A nanobody against a BLUF domain-containing protein

A lysine stands out from the helical patch where this nanobody sits, offering a long aliphatic stem and a charged tip amid leucines and acidic residues. The target is a BLUF domain-containing protein from Hyphomicrobiales, and the sequence may represent just one domain.

Target: MFLFRLVFYSRSRITELGNSVAKEMRAILDASVRNNPPAGLTGALIFNDQYFAQILEGDRAAVTRSFCKIAADPRHSNQVIVEAKPIEQRMFTDWSMAYAGHSDEIDLLYLKHSVTIGLNPRTMTAASLTAFIADLVRSDARVAHTSISQSGDAISGPRIAPAAKKSAAG

Starting nanobody: EVQLVESGGGLVQAGGSLRLFCAASGFTLEKEFTAWLRQAPGKRREWVALITDTGKIFYADSVKDRFTISRDNAKNTVSLQMNSLKPEDTAIYFCARSSDNGDLLWGQGTQVTVSS

Here is the predicted structure of the unmutated complex.
């Protein structure tokens, strides 16, 4: 296996096309749950009304096939690869999805990685975008994840959190 | 146990100054992302000053040139010097830290009240 990481972002067309964000994110999650584990793909997807940003990890052939399918999806456009490189070990153990919204917790993560409020992948370095995605899917902003475990384990269904709750004391 | 504790808040007249402190225990603040945020009554929490893991400092426009953030590694504290205070600076002030893993830690806050 030639372990590979691809980091990219794109402009969301979901609301532009008149579609429900919640419905389309459920469809993306269901497809990812079905397709990513058998292909050995891990990583993360983050989204808001304007952008998708994604990390895919796995064998380079599997990552490439998945990217080509993702790039052809009409729910987004203007795909930009920020980084594509061989890796020694995975950063992600499963595939996760998070909403890039606004809360005390999420706003602090924006400030940490871009010194601005809101997701602006066009102005972020590969390192900053990768670290932001990783932090966001480990936070209360995570809305879903897959679990790859021993044979026969069911992939957990999507976990849709309400708006991220405050994490500050007092 | 890891925690942040803010202190130094109080009542001050407009045009006055206060210095806030954020003391860390259970971990070291050096090379950690740290921010001061504030929440006025009925408003969302907003950031005011931050220091990055590489030591770069940024301020919100509303406090630029009036507030100064600094870190004292020997005392394991971050402070906020607030000068030329205005009534609109009245808020609960929080410090927050984000670790390399993205773990967030918040203090309980300290009240600053600026009378006109």

Numbering is sequential along each chain, with no antibody scheme applied. All structures and changes in binding are computed, not measured. Each step mutates the parent, meaning the best nanobody so far.

In the starting model, the target's Leu108, Leu111 and that lysine, Lys112, lie against the nanobody's Phe33. The nanobody's framework contributes too: Arg45 forms a salt bridge with target Asp104, Trp47 covers target Leu111 and Ile117, and Trp106 meets target Asp104 and Leu108.

Step 1. The mutation p.Asp53Gln removes a charge from CDR2, where the aspartate has no steady contact with the target. It is expected to weaken the complex. The variant cannot be placed on the target with confidence, and the contacts offer no explanation.

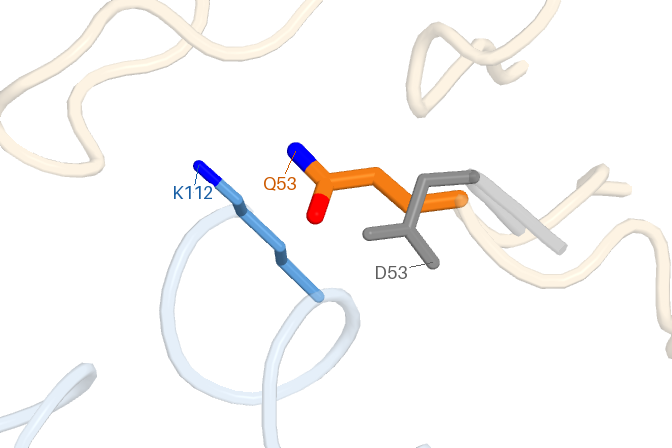
p.Asp53Gln overlaid on the parent's pose near target Lys112, with the old side chain gray, the new one orange and target residues blue. Each close-up shows one of several predicted models, with close polar atoms joined by dashes; the text counts only contacts that most of the models share.

Step 2. Here p.Leu50Phe and p.Gly102Ser come together. Leu50 in CDR2 rests against target Leu111, while Gly102 in CDR3 grazes target Leu109, Lys112 and Asp135. Engineered into the parent, the pair loosens predicted binding. No reliable pose emerges. Both mutations add bulk, so either could crowd the interface.

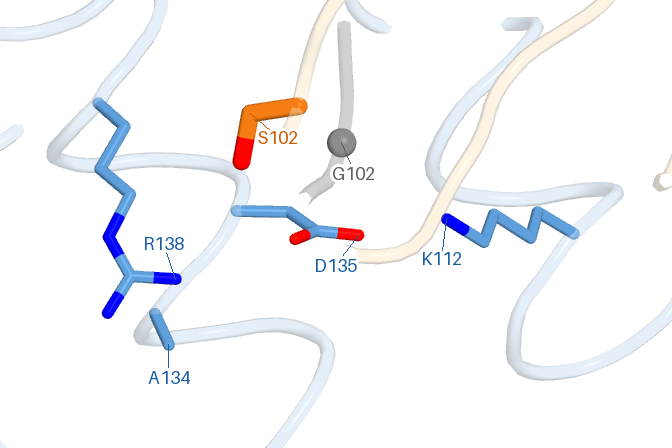
p.Gly102Ser overlaid on the parent's pose, with target Lys112, Ala134, Asp135 and Arg138.

Step 3. The mutations are p.Phe33Tyr and p.Leu104Phe. Phe33 in CDR1 spans target Leu108, Leu111 and Lys112, and Leu104 in CDR3 lies against target Glu105 and Leu108. The predicted result is a loss relative to the parent, with no dependable pose. A hydroxyl may be unwelcome among the leucines, or a ring too large at 104.

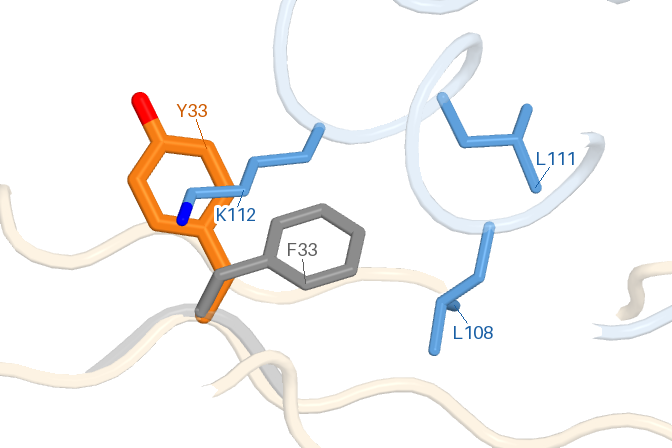
p.Phe33Tyr overlaid on the parent's pose, with target Leu108, Leu111 and Lys112.

Step 4. Two CDR3 residues change, through p.Ala96Leu and p.Asn101Ser. Ala96 contacts target Leu108, and Asn101 just reaches target Asp135 and Arg138. The pair is expected to weaken the complex, and the docking becomes uncertain. Leucine may not fit where a methyl group already meets the target, though the serine could also contribute.

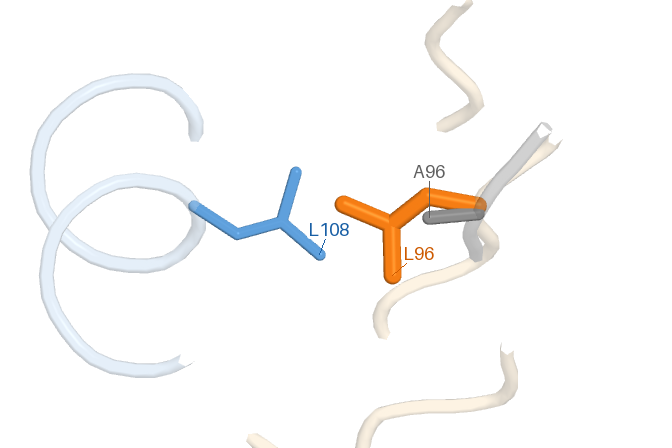
p.Ala96Leu overlaid on the parent's pose, with target Leu108.

Step 5. Next come p.Asn101Trp and p.Leu104Arg, replacing the asparagine at the rim and the leucine against target Glu105 and Leu108. Built into the parent, they loosen predicted binding. Arginine might in principle pair with the glutamate, but no trustworthy pose appears. Either large side chain could be hard to accommodate.

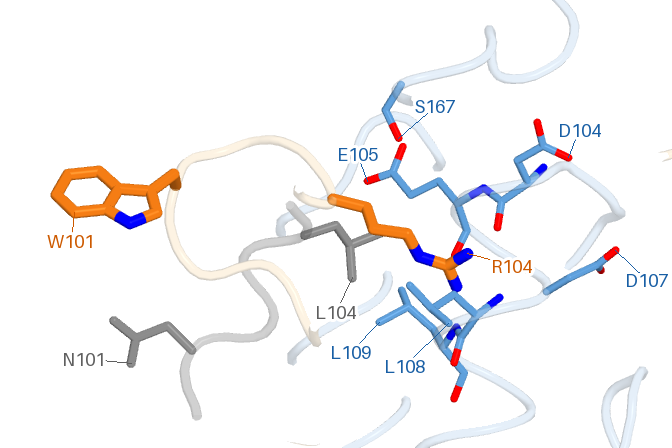
p.Leu104Arg and p.Asn101Trp overlaid on the parent's pose, with target Asp104, Glu105, Asp107, Leu108, Leu109 and Ser167.

Step 6. This variant combines p.Phe33Asp and p.Leu104Tyr, at two positions that both touch target Leu108. Computed binding falls relative to the parent, and the pose is unresolved. Burying a carboxylate against leucines is probably costly even with target Lys112 nearby, but the tyrosine's share cannot be separated out.

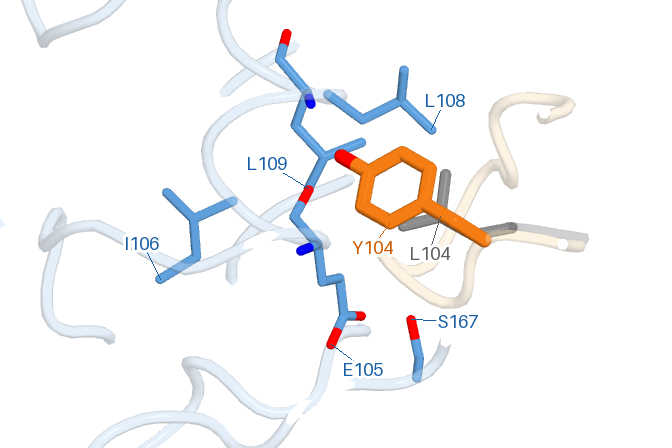
p.Leu104Tyr overlaid on the parent's pose, with target Glu105, Ile106, Leu108, Leu109 and Ser167.

Step 7. On its own, p.Gly102Leu adds a hydrophobic side chain where CDR3 skims target Leu109, Lys112 and Asp135. It is expected to weaken the complex. The model finds no convincing placement, perhaps because the loop runs too close to the target to admit a side chain.

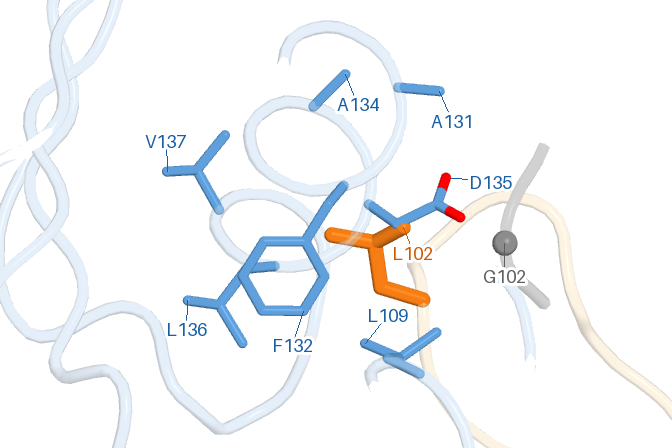
p.Gly102Leu overlaid on the parent's pose, with target residues including Leu109, Ala131, Phe132 and Asp135.

Step 8. The same glycine, beside target Lys112 and Asp135, takes a polar replacement in p.Gly102Asn. In the parent, this mutation loosens modelled binding and leaves the pose in doubt. Since leucine and asparagine both lose, space or backbone geometry seems to matter more than polarity.

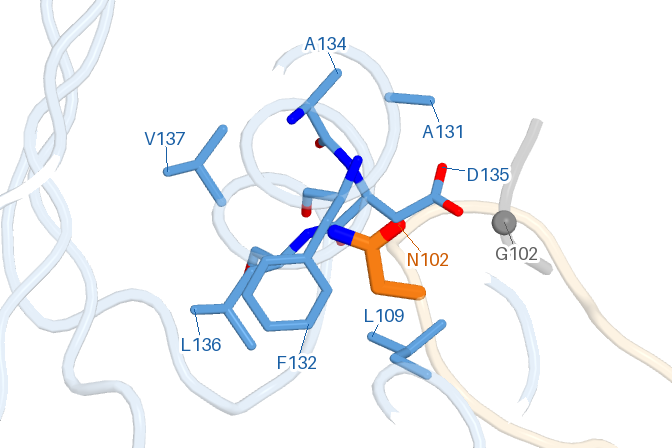
p.Gly102Asn overlaid on the parent's pose, with target residues including Leu109, Ala131, Phe132 and Asp135.

Step 9. With p.Phe33Thr, a small branched residue replaces the ring that covers target Leu108, Leu111 and Lys112. The prediction is a loss against the parent, without a credible pose. This isolates position 33, and suggests that threonine cannot supply the broad nonpolar face that phenylalanine presents to the helix.

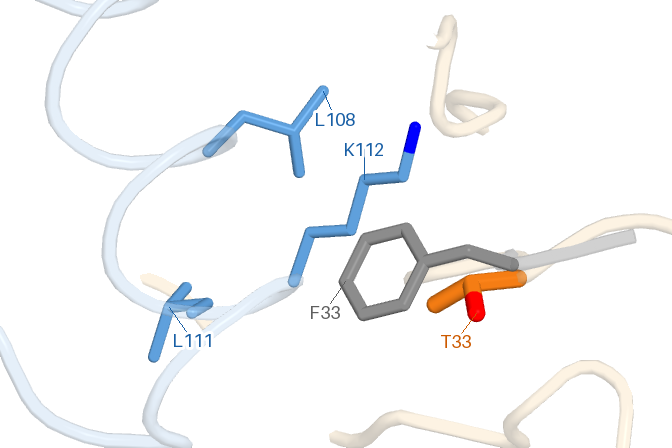
p.Phe33Thr overlaid on the parent's pose, with target Leu108, Leu111 and Lys112.

Step 10. The mutations p.Phe33Leu and p.Gly102Pro alter that central ring and the glycine near target Asp135. They are expected to weaken the complex, and no arrangement is well supported. Leucine keeps the hydrophobicity but not the flat shape, and proline restricts the backbone; either could account for the loss.

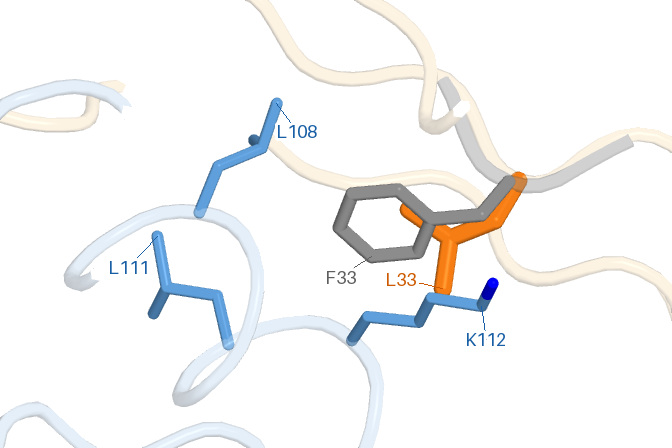
p.Phe33Leu overlaid on the parent's pose, with target Leu108, Leu111 and Lys112.

Step 11. Both p.Ser98Val and p.Asp100Pro fall in CDR3. Ser98 lies against target Lys112 and hydrogen-bonds to it, while Asp100 brushes target Lys112 and Asp135. Introduced into the parent, the pair loosens predicted binding. The pose is unreliable, and this variant alone cannot say which mutation is responsible.

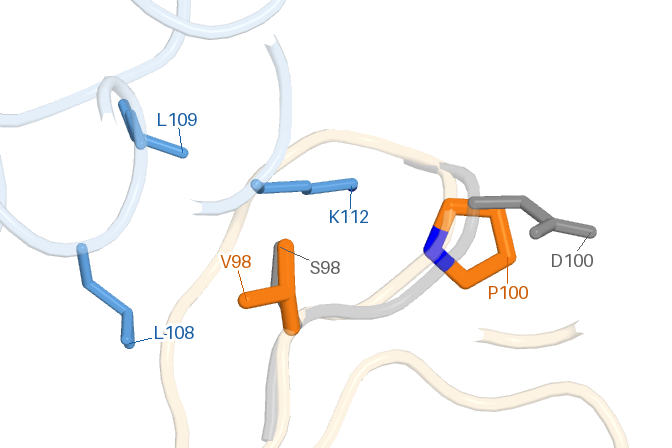
p.Ser98Val and p.Asp100Pro overlaid on the parent's pose, with target Leu108, Leu109 and Lys112.

Step 12. The single mutation p.Asn101Leu changes the residue that lightly touches target Asp135 and Arg138. The computed outcome is a loss relative to the parent, with no secure placement. A purely nonpolar side chain may suit this charged rim poorly, although such faint contacts are thin evidence.

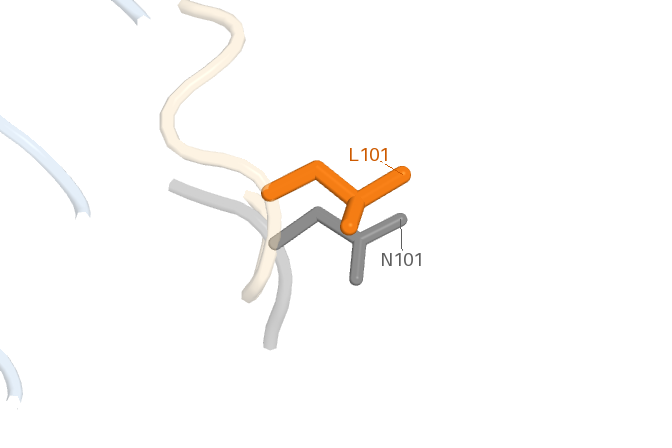
p.Asn101Leu, with no target residue close enough to be drawn.

Step 13. In p.Gly102Arg, a long, positively charged side chain replaces the glycine that skirts target Asp135. It is expected to weaken the complex. No believable pose forms, despite the nearby acid. Hydrophobic, polar and charged replacements have now each lost on their own, which points to a need for glycine's small size or flexibility.

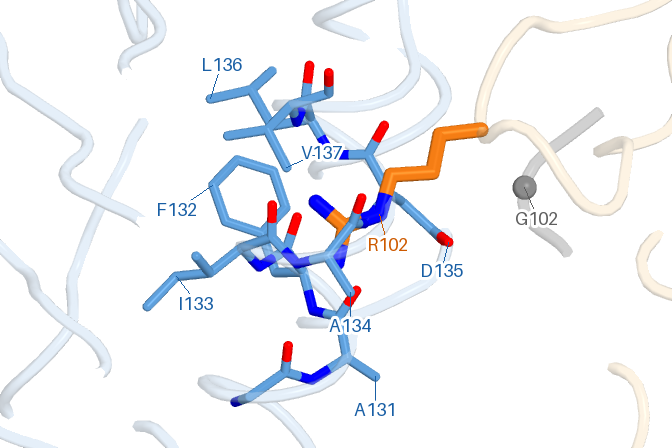
p.Gly102Arg overlaid on the parent's pose, with target residues Thr130 through Val137.

Step 14. The mutation p.Ala35Trp enlarges a CDR1 residue in marginal contact with target Leu108. Engineered into the parent, it loosens predicted binding, and the model cannot settle on a pose. An indole is probably too large for the space between the nanobody's sheet and the target helix.

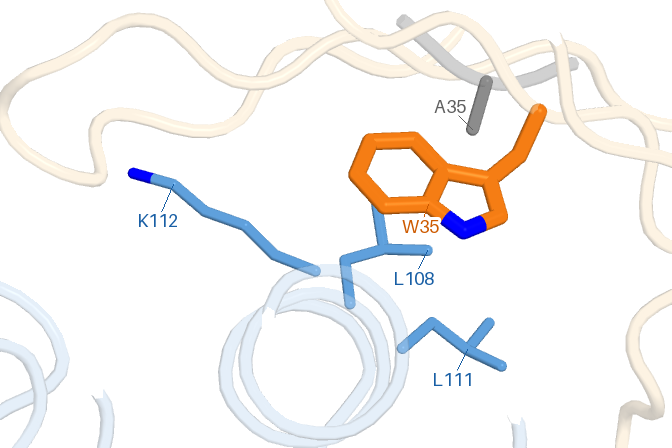
p.Ala35Trp, with target Leu108, Leu111 and Lys112.

Step 15. Now p.Ser98Val is made alone, removing the hydroxyl from the serine that hydrogen-bonds to target Lys112. The predicted result is a gain, and the variant becomes the parent. Val98 gives up the hydrogen bond but keeps contact with the lysine and also reaches target Leu108. Nonpolar contact with the leucine and the lysine's stem is probably worth more than an exposed hydrogen bond. In hindsight, the proline at 100 is the likely liability in step 11.

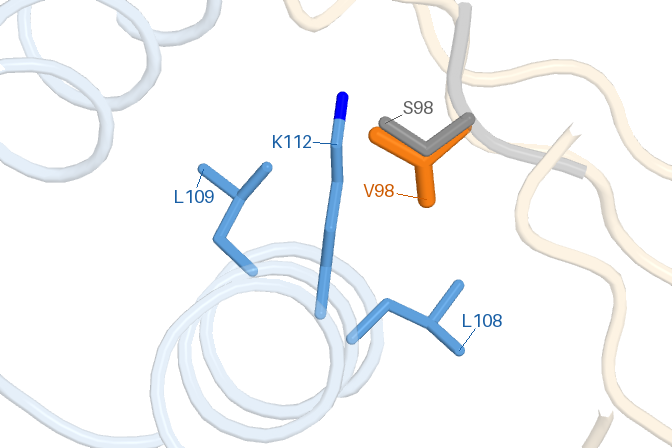
p.Ser98Val, with target Leu108, Leu109 and Lys112.

Step 16. The mutations p.Thr28Ser in CDR1 and p.Asp103Gln in CDR3 affect residues with no consistent target contact. They are expected to strengthen the complex, and both are carried forward. Neither new residue engages the target, so contacts do not explain the gain. Removing a negative charge near an acidic surface might help, as might altered loop conformation, but neither mutation is tested alone.

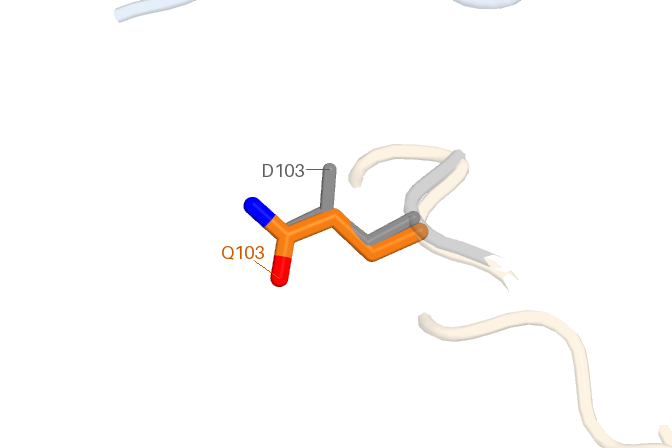
p.Asp103Gln, with no target residue close enough to be drawn.

Step 17. This step pairs p.Asp53Gln with p.Leu104Val. In the current parent, Asp53 grazes target Lys112, and Leu104 lies against target Glu105 and Leu108. Together the mutations tighten predicted binding, and both join the parent. Gln53 now rests against the lysine, while Val104 touches only Glu105. Elsewhere, the nanobody's Trp106 gains a hydrogen bond to target Glu105, and its Ala96 loses contact with target Leu108. The smaller valine may let the interface settle differently, but credit cannot be assigned. Since p.Asp53Gln lost in step 1, any benefit from it seems to depend on the other mutations.

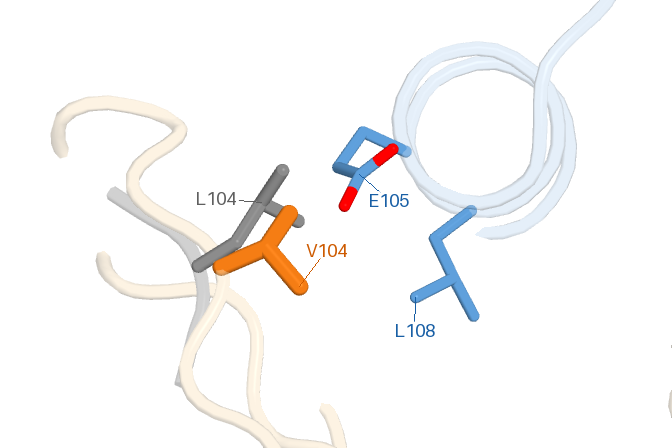
p.Leu104Val, with target Glu105 and Leu108.

Step 18. Here p.Phe58Asn accompanies p.Asn101Arg. Phe58 in CDR2 contacts the target's loop residue Val115, and Asn101 remains at the fringe of target Asp135 and Arg138. Predicted binding is about level with the parent, so neither mutation is kept. Asn58 loses the valine contact, and Arg101 stays as peripheral as the asparagine. Both positions may tolerate these changes, or their effects may cancel.

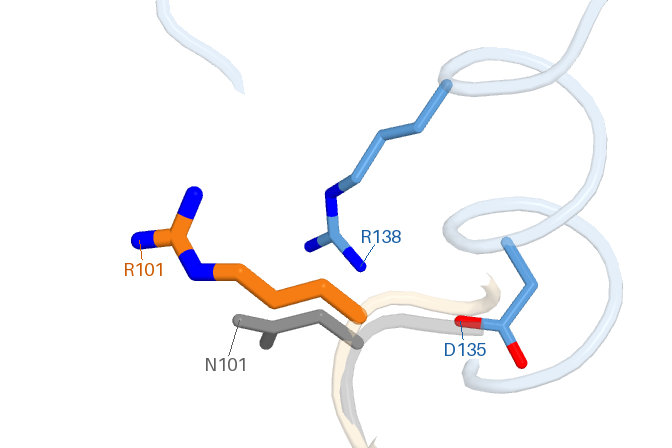
p.Asn101Arg, with target Asp135 and Arg138.

The best design is the one from step 17, carrying p.Thr28Ser, p.Asp53Gln, p.Ser98Val, p.Asp103Gln and p.Leu104Val. It is predicted to bind far better than the starting nanobody, although confidence in its modelled interface is only moderate.

Final nanobody: EVQLVESGGGLVQAGGSLRLFCAASGFSLEKEFTAWLRQAPGKRREWVALITQTGKIFYADSVKDRFTISRDNAKNTVSLQMNSLKPEDTAIYFCARVSDNGQVLWGQGTQVTVSS

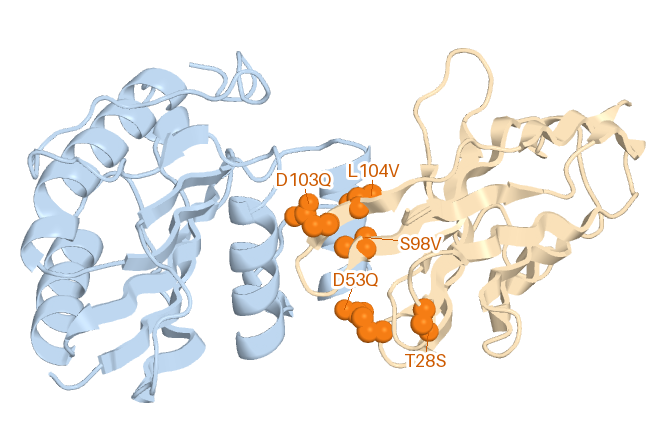
The final complex, with the target pale blue, the nanobody pale orange and side chains that differ from the start as orange spheres.

For this target, the predictions favor a close-fitting nonpolar surface over Leu108, Leu111 and the stem of Lys112. On the nanobody, that means the aromatic Phe33 against target Leu111 and Lys112, and a small hydrophobic valine at 98 bridging target Leu108 and Lys112. The nanobody's Leu37 and Trp106 also cover target Leu108, and its Trp47 and Leu50 cover target Leu111. Its Phe58 reaches target Val115, though that contact may be dispensable.

Polar interactions frame this core. The nanobody's Arg45 pairs with target Asp104, and its Trp106 hydrogen-bonds to target Glu105. The CDR3 backbone bonds to target Lys112 through Ser99 and to target Asp135 through Gly102. A compact valine at nanobody position 104 and neutral glutamines at 53 and 103 belong to the favored combination, without individual proof.

The predictions argue against giving nanobody position 102 a side chain, shrinking Phe33, or placing tryptophan at 35, leucine at 101 or, probably, proline at 100. Larger residues at 50, 96 and 104 are also suspect, though they appear only in paired mutations. Where the nanobody already meets this helix, modest adjustments of shape fare better in the models than added bulk.